Scientist: A glutamate on one of the target's helices faces a whole run of backbone from the binder's CDR2 loop. The target is an RNase A-like domain-containing protein from Pseudomonas, and the binder is a nanobody.

The target sequence is MIEKHIGRTDAQLAQRLDAEPHIPAASTFPDRSTAELSAARALAANERRIEKFLAGKKEKTTIRHTFTQPVGTSLLNGRTDYLPASKVLLVLKKDQQKPMGYFLLTGFPEV

The starting nanobody is EVQLVESGGGVVQPGGSLRLSCVASRITFKTFVMAWYRQTPGNQRDWLATIYSLGVTFYADSVKGRFTVSRDNAKNTVYLQMNSLRPEDTALYYCRDLIRDYWGQGTLVTVSS

Structure prediction before any mutation:
């Protein structure tokens, strides 16, 4: 679910790492518009990979895309400084009753 | 700007067949993923079938086995072959570019004795 990575404050990112001390980072897009545009661009950049995924047997796949400008903010586990994130990671899950044949299970910015 | 134009609708008896076409016109488009929808008055548009550029297809359960989507990339055309038509298939049929979110104006299919 991508929504927990939209519009989070610095305090919320730190709180997430406190609650989930095993994850490598907590990250956020600044707003829904940035999240949606970033996801759309990442999907468009990976069209052939997505079609291959849909034709194959895996139920989930990860796609990534790197932007020339930051698309979000990340707090790395063990750090106190908030870094600009220029990559996006999306997790797609198959669902043949969705028009695209999949839905976004989650997505977030990465450093 | 892309323009999608559906055609091939008409009146057909139950058990009959129709083939719908959707032509993408105006400037060269590589349509990556196209879908067919239908709509009856007062209802939302229902997704029917999807086809990706290299031929991967999916179908809604309601039409699986009766409808077949196909494409001719050289002609920028997507087709919907509808067999074993039933009165409940009566609707306005649309094609849609799922990435760019463009819709055609629709073609009417009426299944009636």

How do they meet?

Colleague: All the structures and binding effects here are computed, not measured. Numbering runs sequentially along each chain, not by an antibody scheme. That glutamate is target E51, which hydrogen-bonds to binder S53 and the backbone of binder residues 54 to 56. Beside the helix lies a target loop, Q96 to G101, contacted by binder W47, T50, Y52, F58, Y59, D61 and L98. Both chains have an L54.

Scientist: Assume T50V+Y52W+Y59S is introduced. Is binding predicted to drop?

Colleague: Yes, sharply, with no reliable pose. Binder T50 and Y52 normally hydrogen-bond to the backbone of target P99 and M100. Valine and tryptophan lack their hydroxyls, which may explain the loss, though Y59S could contribute.

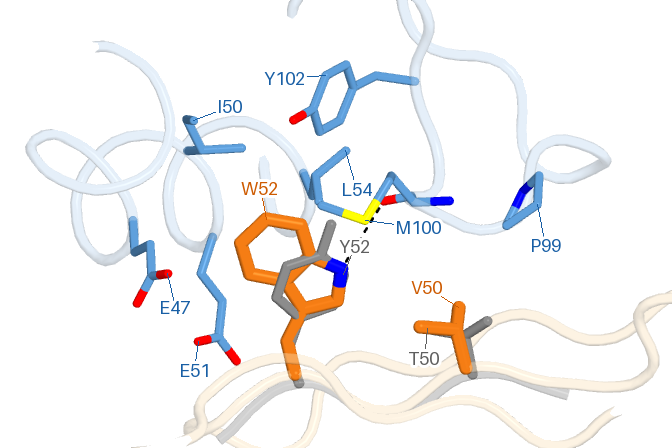
Y52W and T50V near target E51, P99 and M100, with old side chains gray, new ones orange and target residues blue. Only one of the repeated predictions is pictured each time, with dashes for its possible hydrogen bonds; a bond that most other predictions lack is treated as absent in the text.

Scientist: How does binding shift, if at all, with Y52R+L54H+Y59L?

Colleague: It is predicted to stay about level, so the start remains the working design. Binder R52 keeps the bond to target M100 and trades packing there for a salt bridge with E51. Binder H54 loses a backbone bond to target E51, while L59 keeps its backbone bond to Q97. Gains and losses may cancel.

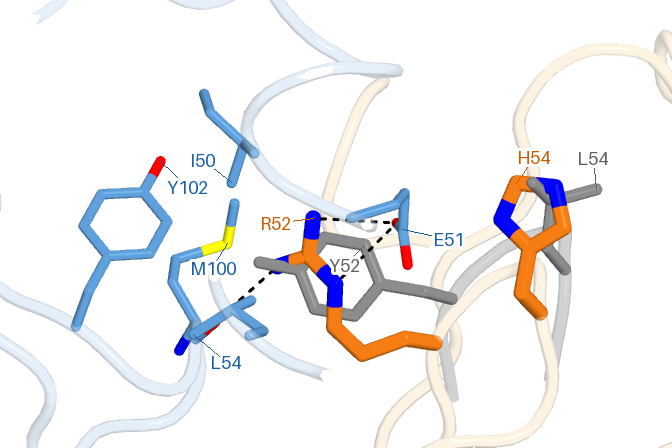
Y52R and L54H near target E51, L54 and M100.

Scientist: Does T50K+Y52R+L54Q do anything to binding?

Colleague: Yes, it greatly weakens predicted binding, leaving the pose uncertain. Y52R was just tolerated, so suspicion falls on its companions. A long, charged lysine may not fit where binder T50 meets target P99.

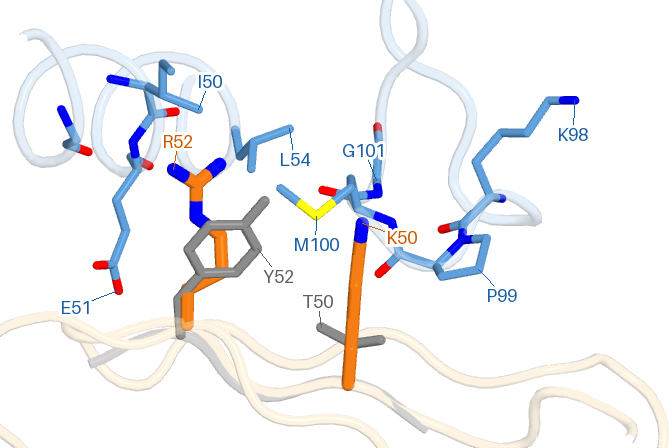
Y52R and T50K laid onto the earlier design's pose, near target E51, P99 and M100.

Scientist: Suppose the candidate is Y52F+V56P+F58N. Does binding fall?

Colleague: Yes, the predicted fall is large, and no trustworthy pose emerges. Binder F52 lacks the hydroxyl for bonding to target M100, and proline has no backbone NH to offer target E51. Either could matter, as could losing the ring at binder 58.

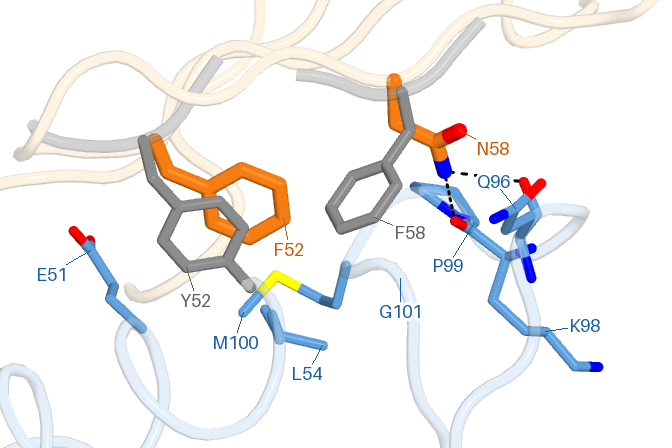
Y52F and F58N near target E51, Q96 and M100.

Scientist: Which way does L54G+F58N move binding?

Colleague: Upward, in the prediction, and this becomes the working design. Binder G54 keeps the backbone bond to target E51 without needing a side chain. Binder N58 gives up the ring's packing on target L54 and G101 but hydrogen-bonds to the backbone of Q96 and K98. Binder Y59 loses its bond to target Q97. Neither substitution can be credited alone.

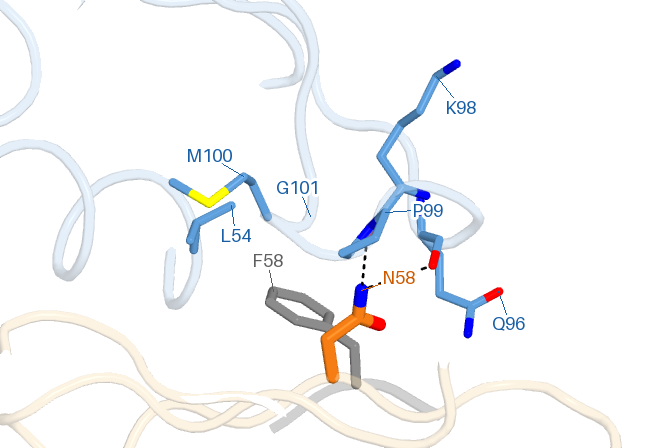
F58N near target Q96, K98 and G101.

Scientist: Does F32L+Y52T have any effect?

Colleague: Yes, modelled binding is much weaker, with no dependable pose. Binder F32 lay against target E47 and E51, and Y52 spanned target E51, L54 and M100. Smaller side chains probably cannot cover those surfaces.

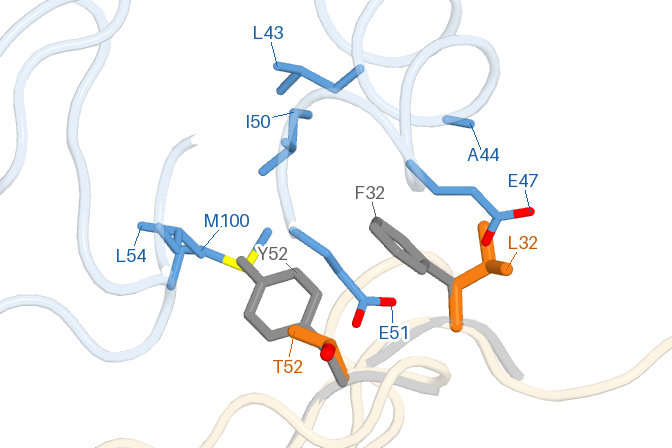
Y52T and F32L laid onto the earlier design's pose, near target E47, E51 and M100.

Scientist: With Y52H+G55L+N58T, is binding expected to drop?

Colleague: Yes, steeply, and the placement is doubtful. Histidine may be too short to reach target M100, and threonine may miss binder N58's bonds to the target backbone. Leucine could also strain the CDR2 turn beside target E51.

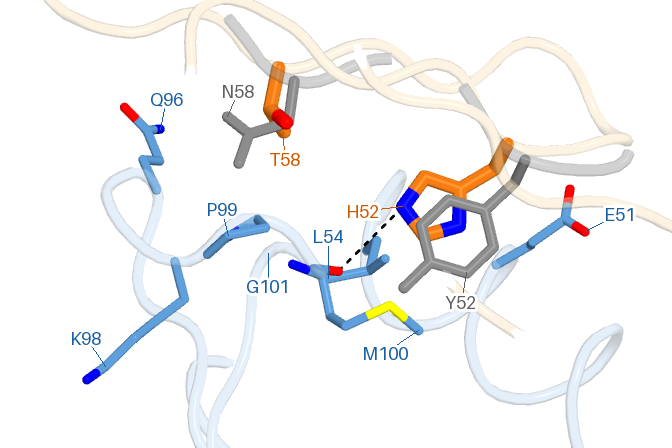
Y52H and N58T near target Q96, K98 and M100.

Scientist: How does binding shift with T31P+F32Y+S53G?

Colleague: It is predicted to rise, and all three enter the working design. Binder Y32 adds packing on target R48 and a hydrogen bond to E51. Binder G53 loses serine's bonds to that glutamate, but the backbones of G55 and V56 now bond to it, perhaps because the turn fits better. Binder position 31 makes no consistent contact before or after.

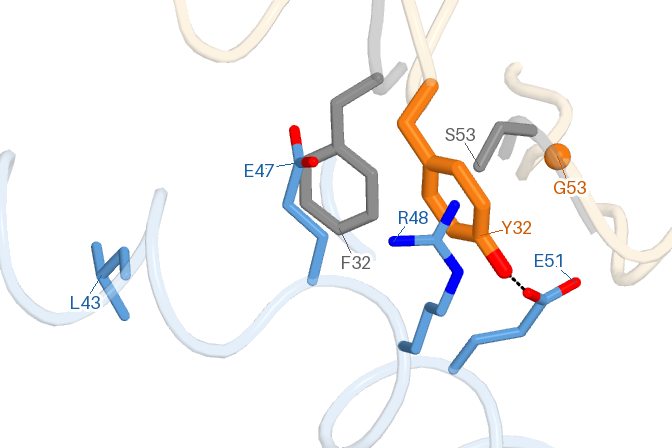
F32Y and S53G near target E47, R48 and E51.

Scientist: Does Y32F+V33A+N58F change anything?

Colleague: Not really, it is predicted to be neutral and is not kept. Binder F32 loses the bond to target E51, and A33 no longer packs on M100. Binder F58 exchanges its predecessor's hydrogen bonds for packing on target Q96, P99, M100 and G101, which may compensate.

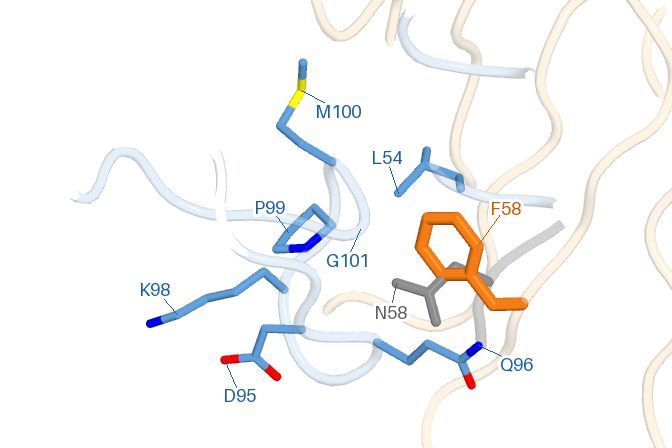
N58F near target Q96, P99, M100 and G101.

Scientist: Assume N58F+I99T goes in. Does binding drop?

Colleague: No, it is predicted to rise, giving a new working design. Binder F58 again spreads across the target loop, and Y59 regains its bond to target Q97. In CDR3, T99 keeps isoleucine's packing on target A44, leaves M100 and hydrogen-bonds to E47, although binder R100 loses its salt bridge there. A small hydroxyl plausibly suits that acidic spot, but the gain belongs to the pair.

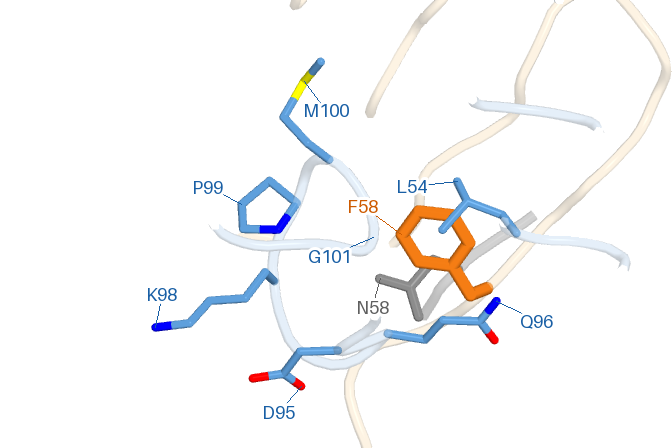
N58F beside target Q96 and the P99 to G101 stretch.

Scientist: What happens to binding with P31I+Y32F+F58N?

Colleague: It shifts downward in the model. Binder F32 loses hold of target E51, and N58 regains its bonds to the target backbone at the cost of broad loop packing. Binder I31 makes no lasting contact. Asparagine at 58 accompanied an earlier gain, so its value may depend on its surroundings.

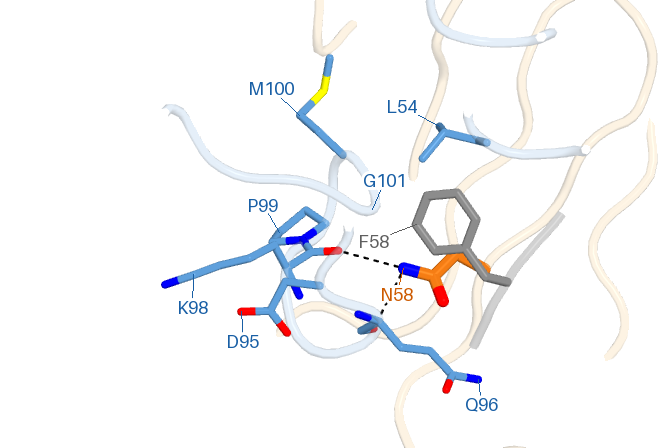
F58N near target Q96, K98 and P99.

Scientist: Does T50L+Y52R affect binding?

Colleague: Yes, it weakens predicted binding greatly, and the pose is unresolved. Leucine cannot make binder T50's side-chain bond to target P99. Arginine at 52 was tolerated with T50 present, which points toward position 50, though the background has changed.

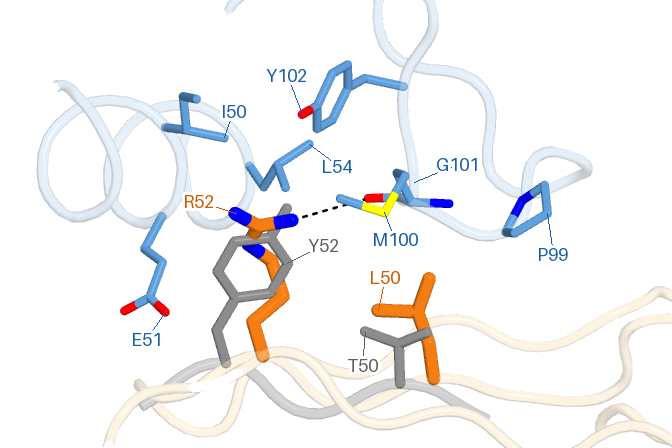
Y52R and T50L near target E51, P99 and M100.

Scientist: Suppose we take T50D+L98F. Is a drop predicted?

Colleague: Yes, a large one, without a convincing pose. Aspartate would put a negative charge near the target P99 carbonyl, a poor partner for it. Phenylalanine may also crowd the place where binder L98 rests on target P99 and M100.

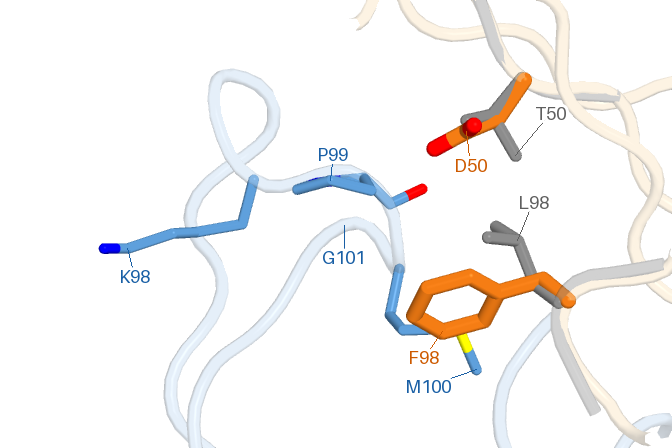
L98F and T50D laid onto the earlier design's pose, near target P99 and M100.

Scientist: How does Y32W+G54S+L98V shift binding?

Colleague: Far downward, as computed. Binder W32 and S54 both hydrogen-bond to target E51, yet the backbone bonds from G55 and V56 disappear. Binder W32 also loses target R48, and the shorter V98 loses P99. New side-chain bonds apparently do not make up for these losses.

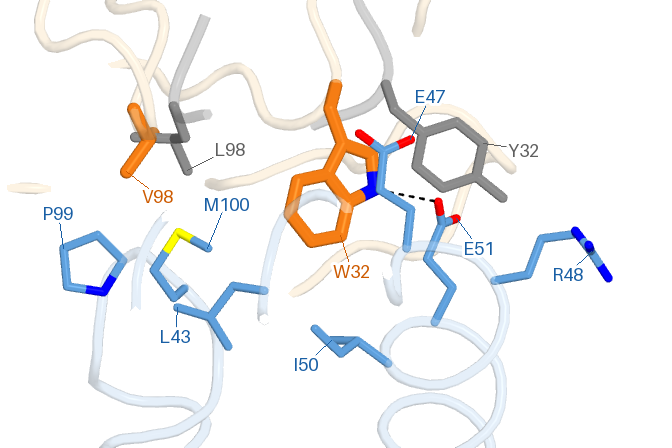
Y32W and L98V near target E47, E51, P99 and M100.

Scientist: Does Y32K+V33G+F58S do anything?

Colleague: Yes, predicted binding is far weaker, with no credible pose. These substitutions remove the ring on target E47, R48 and E51, the valine against E47 and the ring on the target loop. Too much packing probably goes at once.

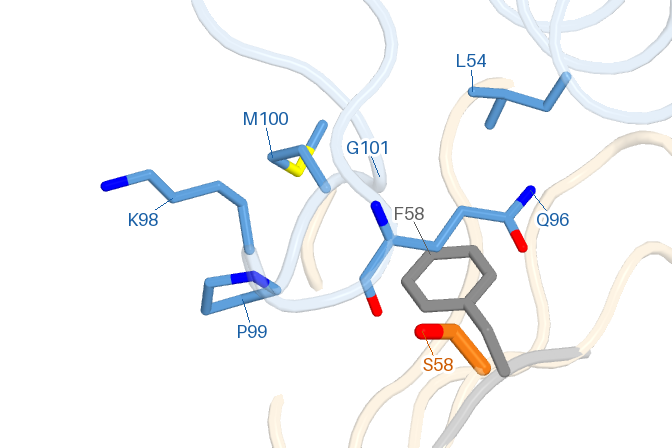
F58S laid onto the earlier design's pose, near target Q96, P99 and M100.

Scientist: If Y32H+F58Y is introduced, does binding fall?

Colleague: Yes, it is predicted to fall. Binder H32 only grazes target E47. Binder Y58 hydrogen-bonds to the backbone of target L54 but leaves P99, M100 and G101, so its hydroxyl may draw the ring off the loop.

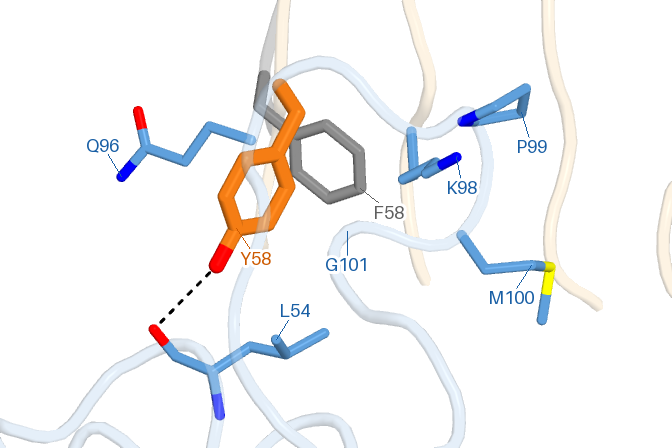
F58Y near target L54, Q96 and P99.

Scientist: Where does Y32F+G53S take binding?

Colleague: Down, according to the prediction. Binder F32 retains only target E47, and S53 does not recover the bonds to E51 it made in the starting design. Binder T99 also loses its bond to target E47. The hydroxyl at 32 may help seat this side of the interface.

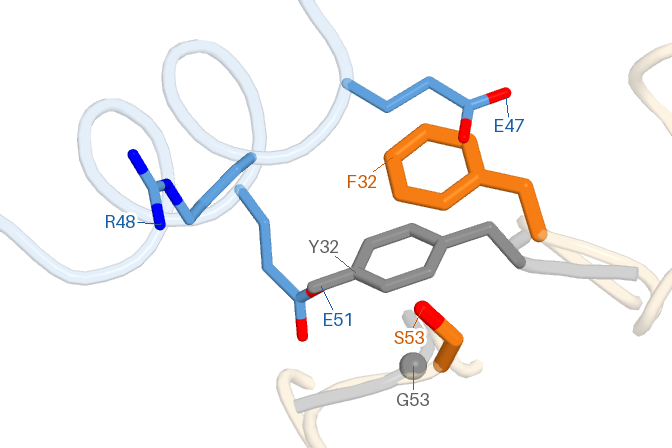
Y32F and G53S near target E47, R48 and E51.

Scientist: Does Y52H+G54S+V56H alter binding?

Colleague: Yes, it is expected to weaken it severely. Binder H52 loses target I50 and M100, while positions 54 to 56 all lose their backbone bonds to target E51. CDR2 seems to lose its grip on helix and loop together.

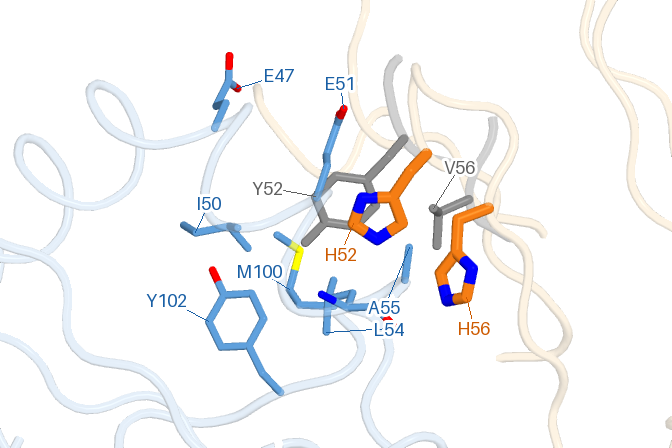
Y52H and V56H near target E51, L54 and M100.

Scientist: Assume Y32R+V33S is introduced. Does binding drop?

Colleague: Yes, it is predicted to drop. Despite the nearby glutamates, binder R32 forms no salt bridge and just brushes target E47. Binder S33 gains hydrogen bonds to that residue, apparently too little to replace the tyrosine's contacts.

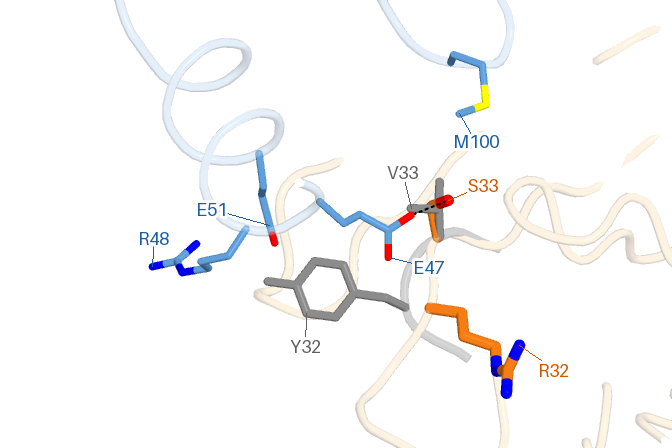
Y32R and V33S near target E47, R48 and E51.

Scientist: Which design comes out best overall?

Colleague: The working design reached with N58F+I99T. Relative to the start it carries T31P+F32Y+S53G+L54G+I99T, with position 58 back at phenylalanine. It is predicted to bind far better, with a confidently modelled interface.

Its sequence is EVQLVESGGGVVQPGGSLRLSCVASRITFKPYVMAWYRQTPGNQRDWLATIYGGGVTFYADSVKGRFTVSRDNAKNTVYLQMNSLRPEDTALYYCRDLTRDYWGQGTLVTVSS

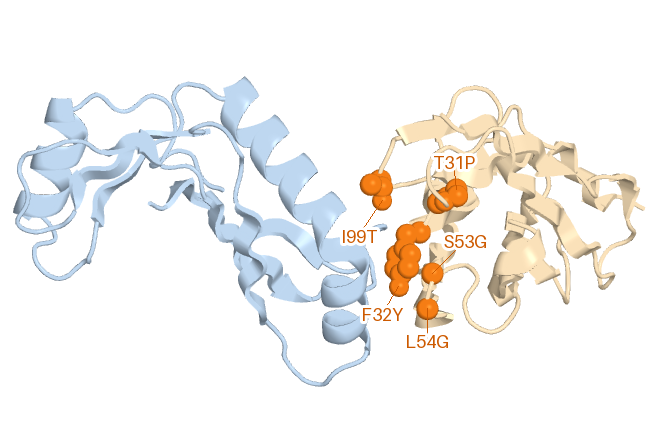
The final complex, target pale blue and binder pale orange, with side chains that differ from the start as orange spheres.

Scientist: So what does this target want from a binder?

Colleague: The predictions favor holding its helix and loop together, though every candidate combines substitutions, so individual roles are inferred. On the helix, target E51 takes backbone bonds from binder 54 to 56, favored with glycines at 53 to 55 and valine at 56. Tyrosine at binder 32 supplies packing and another bond to E51, and threonine at 99 bonds to target E47.

Tyrosine at binder 52 bridges the helix and target M100, with arginine tolerated in just one setting. On the loop, the predictions favor binder T50 bonding to target P99, hydrophobic packing from binder W47, F58 and L98, and bonds from Y59 and D61 to target Q97. Asparagine at 58 is workable in some backgrounds. They argue against replacing binder T50, shortening 52, crowding the CDR2 turn or putting a positive charge at 32 simply because the helix carries glutamates.